An arginine on one helix of ribonuclease VapC, from the Terrabacteria group, meets the CDR3 loop of the starting nanobody through both a salt bridge and backbone hydrogen bonds. All structures and binding changes described here are computational predictions, not experimental observations.

Target sequence: MALTVLDAGVLIAVLNGRDVHHIAARRALSSEVGAGQELVLPASVYAEILVEPHQRGATAVRQVDAFVAALPARVEAIDTMTAQTAARIRARHRTLRLPDAFVIATAHVLDADHVLTTDRRWPRALGVAVRVVVVG

Starting nanobody: QVQLVESGGGLVQPGGSLRLSCAASRSISGLPGGGWYRQAPGKERESVASHSILGSPDYADSVKGRFTISRDNAKNTVYLQMNSLKPEDTAVYYCTTELLLELPPSWGQGTQVTVSS

Predicted starting complex, target first:
Amino acid sequence: MALTVLDAGVLIAVLNGRDVHHIAARRALSSEVGAGQELVLPASVYAEILVEPHQRGATAVRQVDAFVAALPARVEAIDTMTAQTAARIRARHRTLRLPDAFVIATAHVLDADHVLTTDRRWPRALGVAVRVVVVG
Amino acid sequence: QVQLVESGGGLVQPGGSLRLSCAASRSISGLPGGGWYRQAPGKERESVASHSILGSPDYADSVKGRFTISRDNAKNTVYLQMNSLKPEDTAVYYCTTELLLELPPSWGQGTQVTVSS
């Protein structure tokens, strides 16, 4: 199964035209889909992209859900195995925030081809391939 | 494909108002964003106003406080309310929408706005 796991920053960049990564993130997602990858949103990422919409109201939430539904994508639940994996990753990589560890753990559990992120500061040696969306 | 049709342009005196409409051929509610550009004779096309699912609308400095972009998802229409119009606002106004993952974005044919000096 050809899978790409998405960090929240990628989706936030696509959904916000003022984001410095907006164009680059749209190109990166298009490239993943064009290569036949299924996109995976860890449930934590889905929550992250819905925080601002819930602050604005139901219309914004429906727009985000419509966007996700239009992608070749699925939301992946975080079960006990994924949570344990995330804890090990976070413990070994002290600068990695727990939400990011969930993304990497999801990629590990699913044996995904890679993770797509906008964050250049993720540590090396995470045990999965990481592709960083770079401006310009 | 999304087809976009602009309307609402015309001739108006300085200080007047116009409301531009951009009707889309299908649902735009799940598309990441879009906006309005304008092009005056002999000038490059410039961004006027933009919106996206997240974040606040963005406006060119020359129109801030005078123009307001809005969206009616039930009607698949984007609006540009233009108040306190000036002769320098004279241009062809184009609406655009970002397609899901396709580049480049879709564009309308434009509507002429003329503000008499």

Numbering runs sequentially along each chain, without an antibody scheme. That arginine is the target's Arg26. The binder's CDR3 also reaches a hydrophobic patch around target Phe67, CDR1 touches target Val14, and CDR2 lies along target Leu15 through Arg18. All edits are to the binder, and the starting design is the first lead.

Trial 1 makes P57N and D58A in CDR2. Pro57 hydrogen-bonds through its backbone to the target's Arg18, with which Asp58 forms a salt bridge. Predicted affinity falls, and the edits are dropped. Asn57 keeps the backbone bond, but Ala58 only grazes Arg18. The lost charge pair is a likely cause, though neither edit is tested alone.

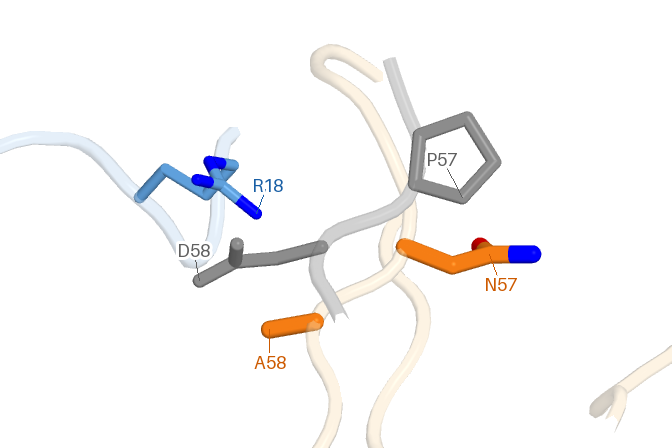
D58A and P57N beside Arg18, with old side chains in gray, new ones in orange and target residues in blue. Each close-up shows one of several predicted models, with close polar atoms joined by dashes; the description keeps to bonds found in a majority of the models.

Trial 2 combines S29A and P32I in CDR1 with L99W in CDR3. Ser29 brushes target Gln63 and Ala66, Pro32 rests on target Val14, and Leu99 bonds to target Arg26 through its backbone. Predicted binding is essentially unchanged, so the current lead stays. Ile32 adds contact with target Arg26 and Phe67, Ala29 remains peripheral, and Trp99 offers only the same backbone bond. Binder Leu100 leaves target Ala70 and Leu71 for Leu29, so gains and losses may cancel.

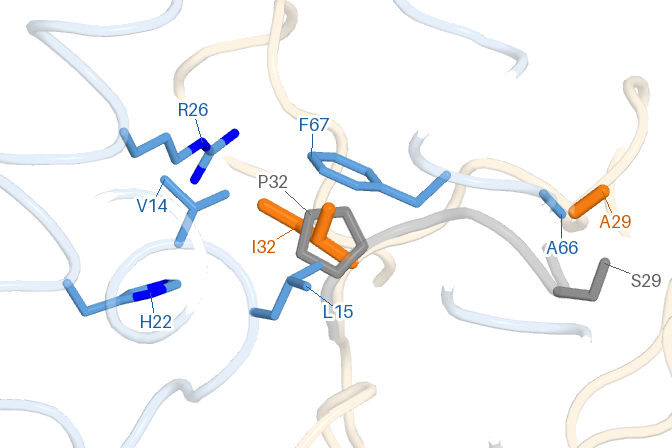
P32I and S29A near target Val14, Arg26, Ala66 and Phe67.

Trial 3 makes G30L, P32I and D58E. Gly30 skims target Gln63, Ala66 and Phe67, Pro32 sits against target Val14, and Asp58 pairs with target Arg18. The variant comes out ahead in the prediction and becomes the current lead. Leu30 covers the target's Phe67, Ala70 and Leu71, Ile32 spans Val14, His22, Arg26 and Phe67, and Glu58 preserves the salt bridge. Fuller burial of the hydrophobic patch plausibly helps, but the credit belongs to the set.

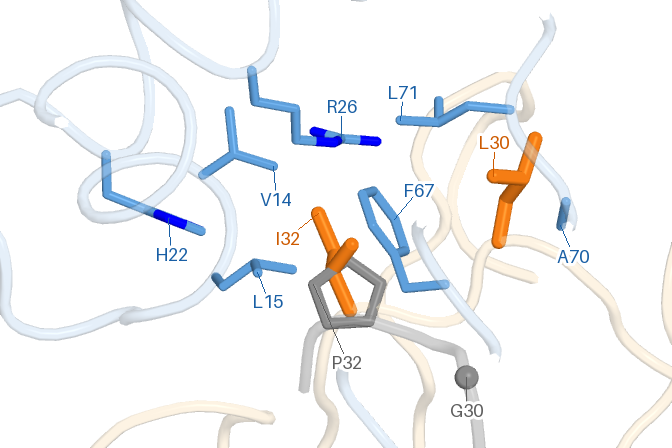
P32I and G30L with target Val14, His22, Arg26, Phe67, Ala70 and Leu71.

Trial 4 makes L54W in CDR2, where leucine nestles against the target's Ile12, Leu15 and Pro53 and shares a backbone hydrogen bond with Leu15. Predicted affinity falls sharply, and leucine stays. Tryptophan reaches further, to target Asn16, Ile49 and Glu52, but binder Ser52 loses its hold on Asn16 and Gly17, and binder Ile53 leaves Val64. The large ring probably unseats the loop, despite touching more of the target itself.

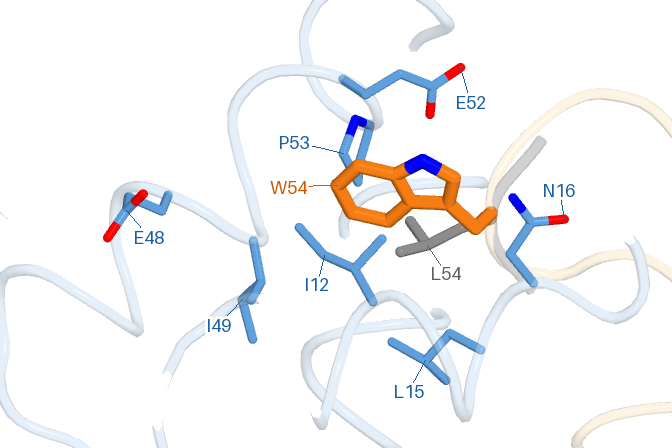
L54W among target Ile12, Leu15, Asn16, Ile49, Glu52 and Pro53.

Trial 5 alters CDR1 with L30G, L31P and I32P. Leu30 and Ile32 flank target Phe67, while Leu31 has no consistent partner. The set is predicted to be very harmful and is discarded. No reliable binding arrangement emerges. Gly30 and Pro32 were both in the starting design, so the added proline at 31 may distort the loop, on top of the lost hydrophobic cover.

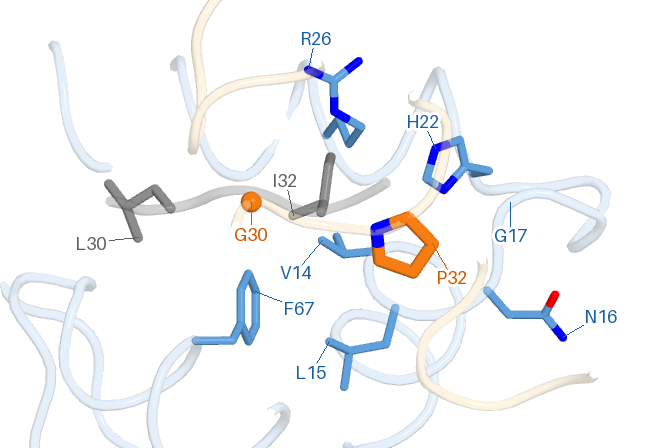
I32P and L30G near target Val14, His22, Arg26 and Phe67.

Trial 6 makes S29A alone, at a serine that now just reaches target Ala70. Predicted binding is improved, and Ala29 joins the current lead. It settles against target Ala66, although binder Glu102 loses its backbone bond to Arg26. A methyl group may suit this nonpolar edge better than a hydroxyl. The edit was part of a neutral set in trial 2, so its value may depend on its neighbors.

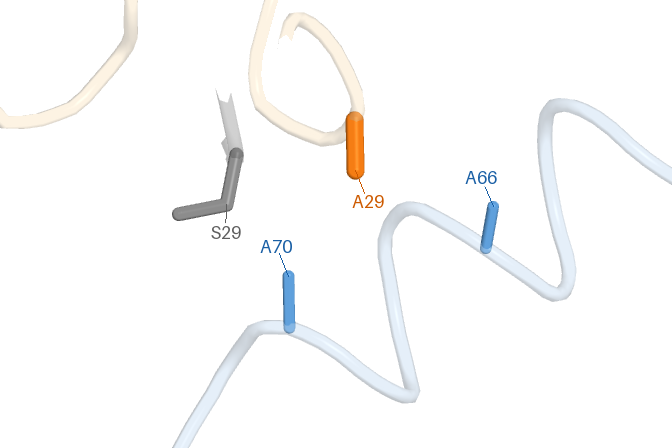
S29A beside target Ala66 and Ala70.

Trial 7 brings together I32F, L54K and G55A. Ile32 lies between target Val14 and Phe67, Leu54 occupies the pocket by target Ile12, and Gly55 makes a backbone bond to target Glu52. The variant comes out far behind in the prediction and is set aside. Its placement is too uncertain to read contacts from. Crowding at 32, a buried charge at 54 or lost flexibility at 55 could each be responsible.

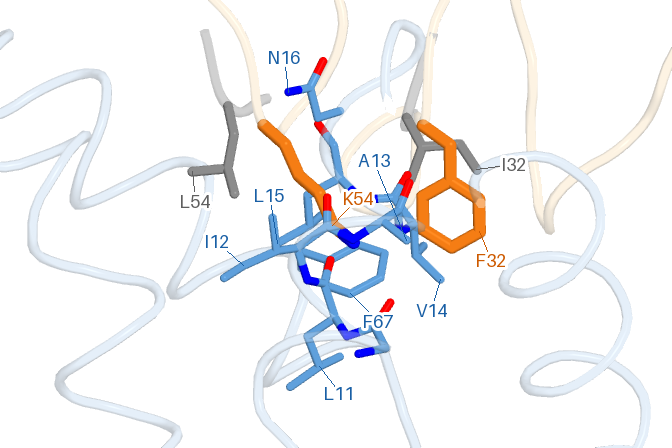
L54K and I32F laid onto the earlier design's pose, near target Ile12, Val14, Leu15 and Phe67.

Trial 8 pairs I53V in CDR2 with L103E in CDR3. Ile53 touches the target's Leu15, Gln63, Val64 and Phe67 and makes backbone bonds to Leu15 and Arg56, while Leu103 leans on target Arg26. Predicted affinity rises, and both edits enter the current lead. Val53 gives up only the Phe67 contact. Glu103 forms salt bridges with Arg26 and Arg27, and the backbones of binder residues 99, 100 and 102 now bond to Arg26. Matching the arginines' charge is the likelier source of the gain, though it is not isolated.

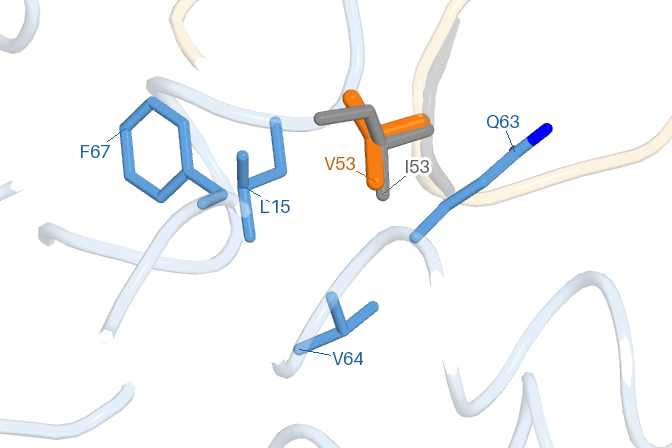
I53V with target Leu15, Gln63, Val64 and Phe67.

Trial 9 makes L31V, E102D and P104E. Of the old residues, only Glu102 has a stable contact, its backbone bond to target Arg26. Predicted binding is reduced, and the current lead stands. Asp102 retains that bond, Glu104 finds no partner, and Val31 just brushes target Phe67. Binder Ile32 loses target His22 and framework Arg71 loses target Gln63, which suggests a shift in how the binder sits.

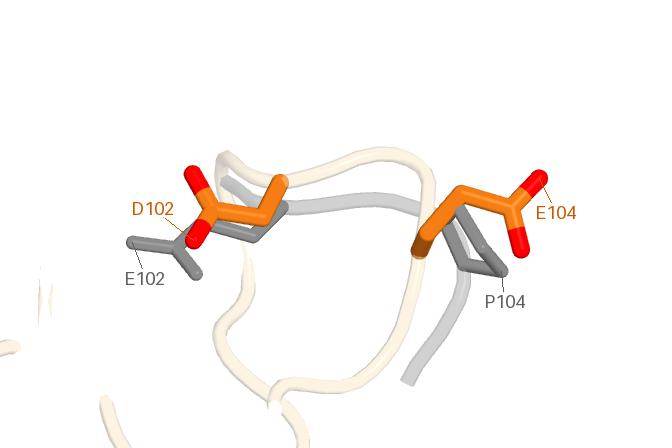
Close-up of E102D and P104E, with no target residue near enough to draw.

Trial 10 makes I32A, E98Q and L100E. Ile32 and Leu100 both contact target Arg26 and Phe67, and Glu98 hydrogen-bonds to target His22 and pairs with Arg26. Predicted affinity falls steeply, so none is kept. The variant has no dependable modelled pose. Shrinking one hydrophobic side chain, charging another and neutralizing a salt bridge probably removes too much support together.

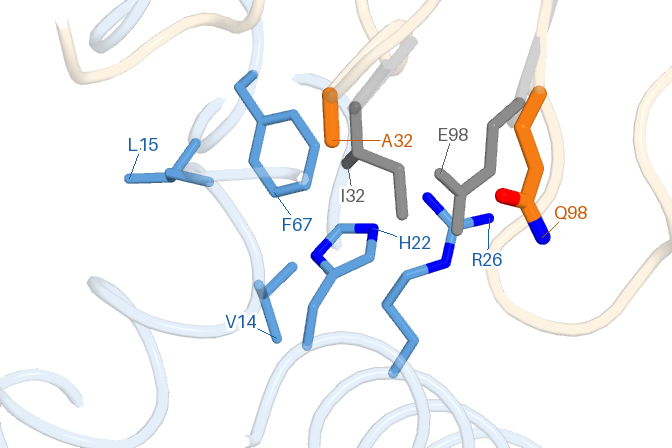
I32A and E98Q near target Val14, His22, Arg26 and Phe67.

Trial 11 makes I32W and L100K. Ile32 fits among the target's Val14, His22, Arg26 and Phe67, and Leu100 among its Arg26, Leu29 and Phe67. The pair is predicted to be strongly harmful and is rejected. The model cannot place the binder with confidence. Tryptophan may be too bulky, and lysine would bring positive charge to a greasy surface beside an arginine.

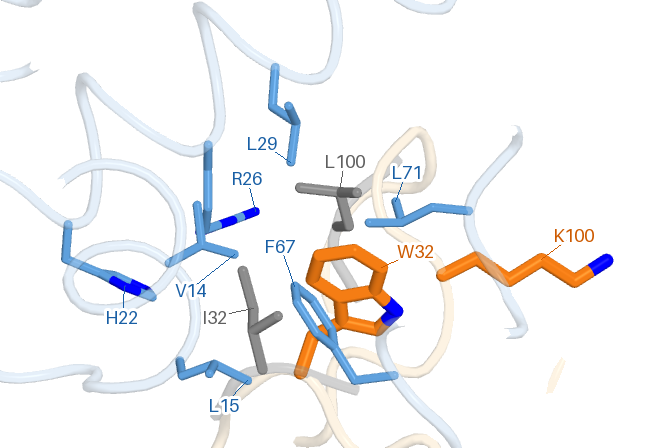
I32W and L100K with target Val14, Arg26, Leu29 and Phe67.

Trial 12 combines S52L, L54M and L100N. Ser52 touches target Asn16 and hydrogen-bonds to the Gly17 backbone, while Leu54 and Leu100 fill their hydrophobic sites. Predicted binding is greatly reduced, leaving the current lead in place. Again no trustworthy pose results. Leucine cannot replace serine's hydroxyl, and asparagine is a poor match for target Phe67, but the effects cannot be separated.

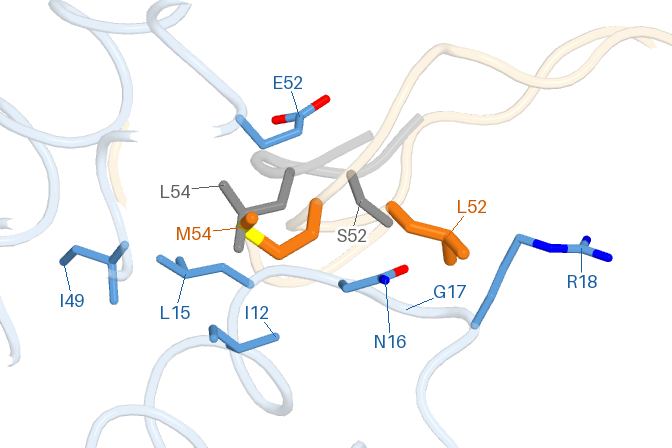
L54M and S52L laid onto the earlier design's pose, near target Ile12, Leu15, Asn16 and Gly17.

Trial 13 makes E102D alone, at a residue that meets target Arg26 through its backbone. The edit is predicted to be harmless but brings no gain, and Glu102 stays. Aspartate keeps the bond, which probably depends little on side-chain length. Binder Leu100 and Glu103 lose interactions with Arg26, at no evident cost.

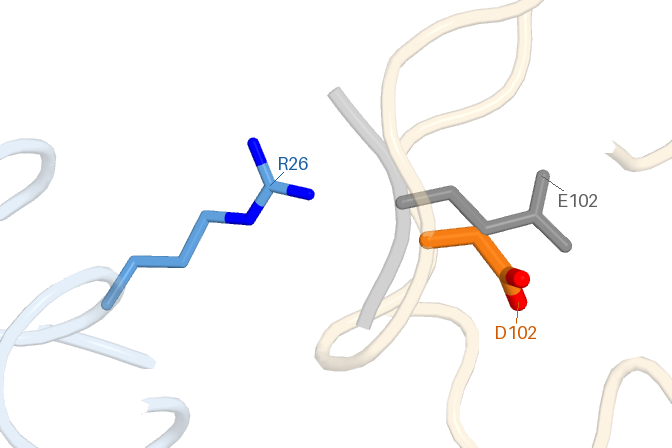
E102D beside target Arg26.

Trial 14 makes L31V alone, where leucine has no lasting contact with the target. It comes out behind in the prediction and is dropped. Val31 grazes target Phe67, and the His22 and Gln63 contacts lost in trial 9 disappear again. Leu31 may shape CDR1 in a way that a beta-branched valine cannot, and this edit could account for that earlier result.

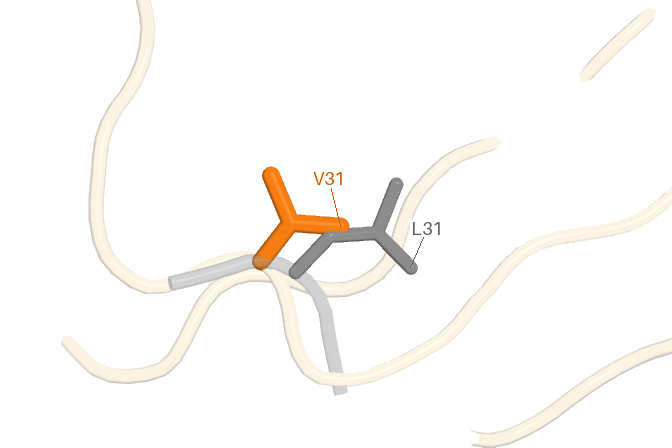
Close-up of L31V, with no target residue within drawing range.

Trial 15 joins L31V and E102D, replacing the leucine with no steady partner and the glutamate whose backbone bonds to target Arg26. Predicted affinity falls, and the current lead is retained. Asp102 now only skims Arg26, and the same His22 and Gln63 contacts go missing. Given the single edits, Val31 is the probable cause.

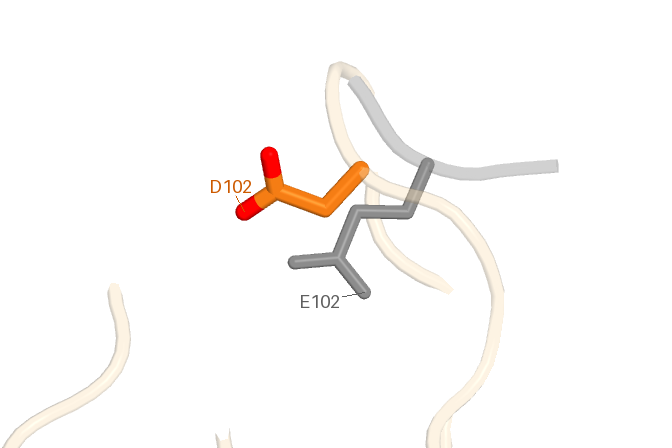
Close-up of E102D, with no target residue close enough to show.

Trial 16 makes E98A, at the glutamate that hydrogen-bonds to target His22 and forms a salt bridge with target Arg26. The edit is predicted to be harmful and is not kept. Alanine scarcely reaches Arg26, and binder Ser52 also loses target Asn16 and Gly17. The acid likely steadies the interface beyond its own contacts.

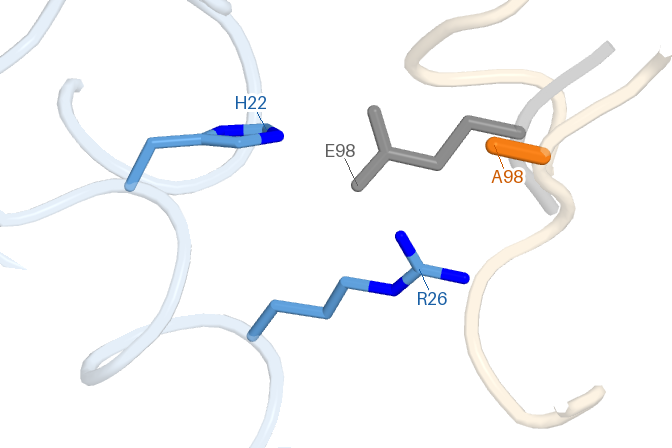
E98A beside target His22 and Arg26.

The best design overall is the lead from trial 8, carrying S29A, G30L, P32I, I53V, D58E and L103E. Its modelled interface is confident, and its predicted binding is far better than that of the starting design.

Final sequence: QVQLVESGGGLVQPGGSLRLSCAASRSIALLIGGGWYRQAPGKERESVASHSVLGSPEYADSVKGRFTISRDNAKNTVYLQMNSLKPEDTAVYYCTTELLLEEPPSWGQGTQVTVSS

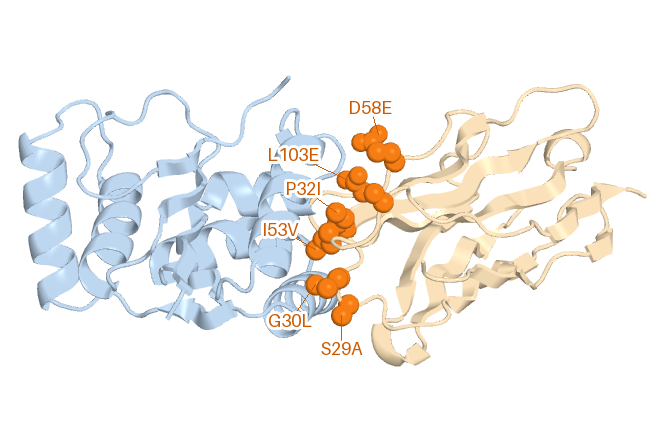
The whole final complex, with the target in pale blue, the binder in pale orange and side chains that differ from the start as orange spheres.

The predictions favor acids facing this target's arginines and medium-sized aliphatic side chains on its hydrophobic surfaces. Binder Glu98 serves target His22 and Arg26, Glu103 serves Arg26 and Arg27, and an acid at 58 meets Arg18. Binder Leu30, Ile32 and Leu100 surround target Phe67, with a small Ala29 at the edge. In CDR2, the favored arrangement is Ser52 for its hydrogen bond, Val53 and Leu54 against target Leu15, and Gly55 beside target Glu52. Binder position 102 tolerates either acid.

Single edits argue against tryptophan at 54, alanine at 98 and valine at 31, even though Leu31 has no steady target contact. Combined edits suggest, less firmly, avoiding proline at 31, aromatic bulk at 32, lysine at 54, polar or charged residues at 100, and loss of the acid at 58.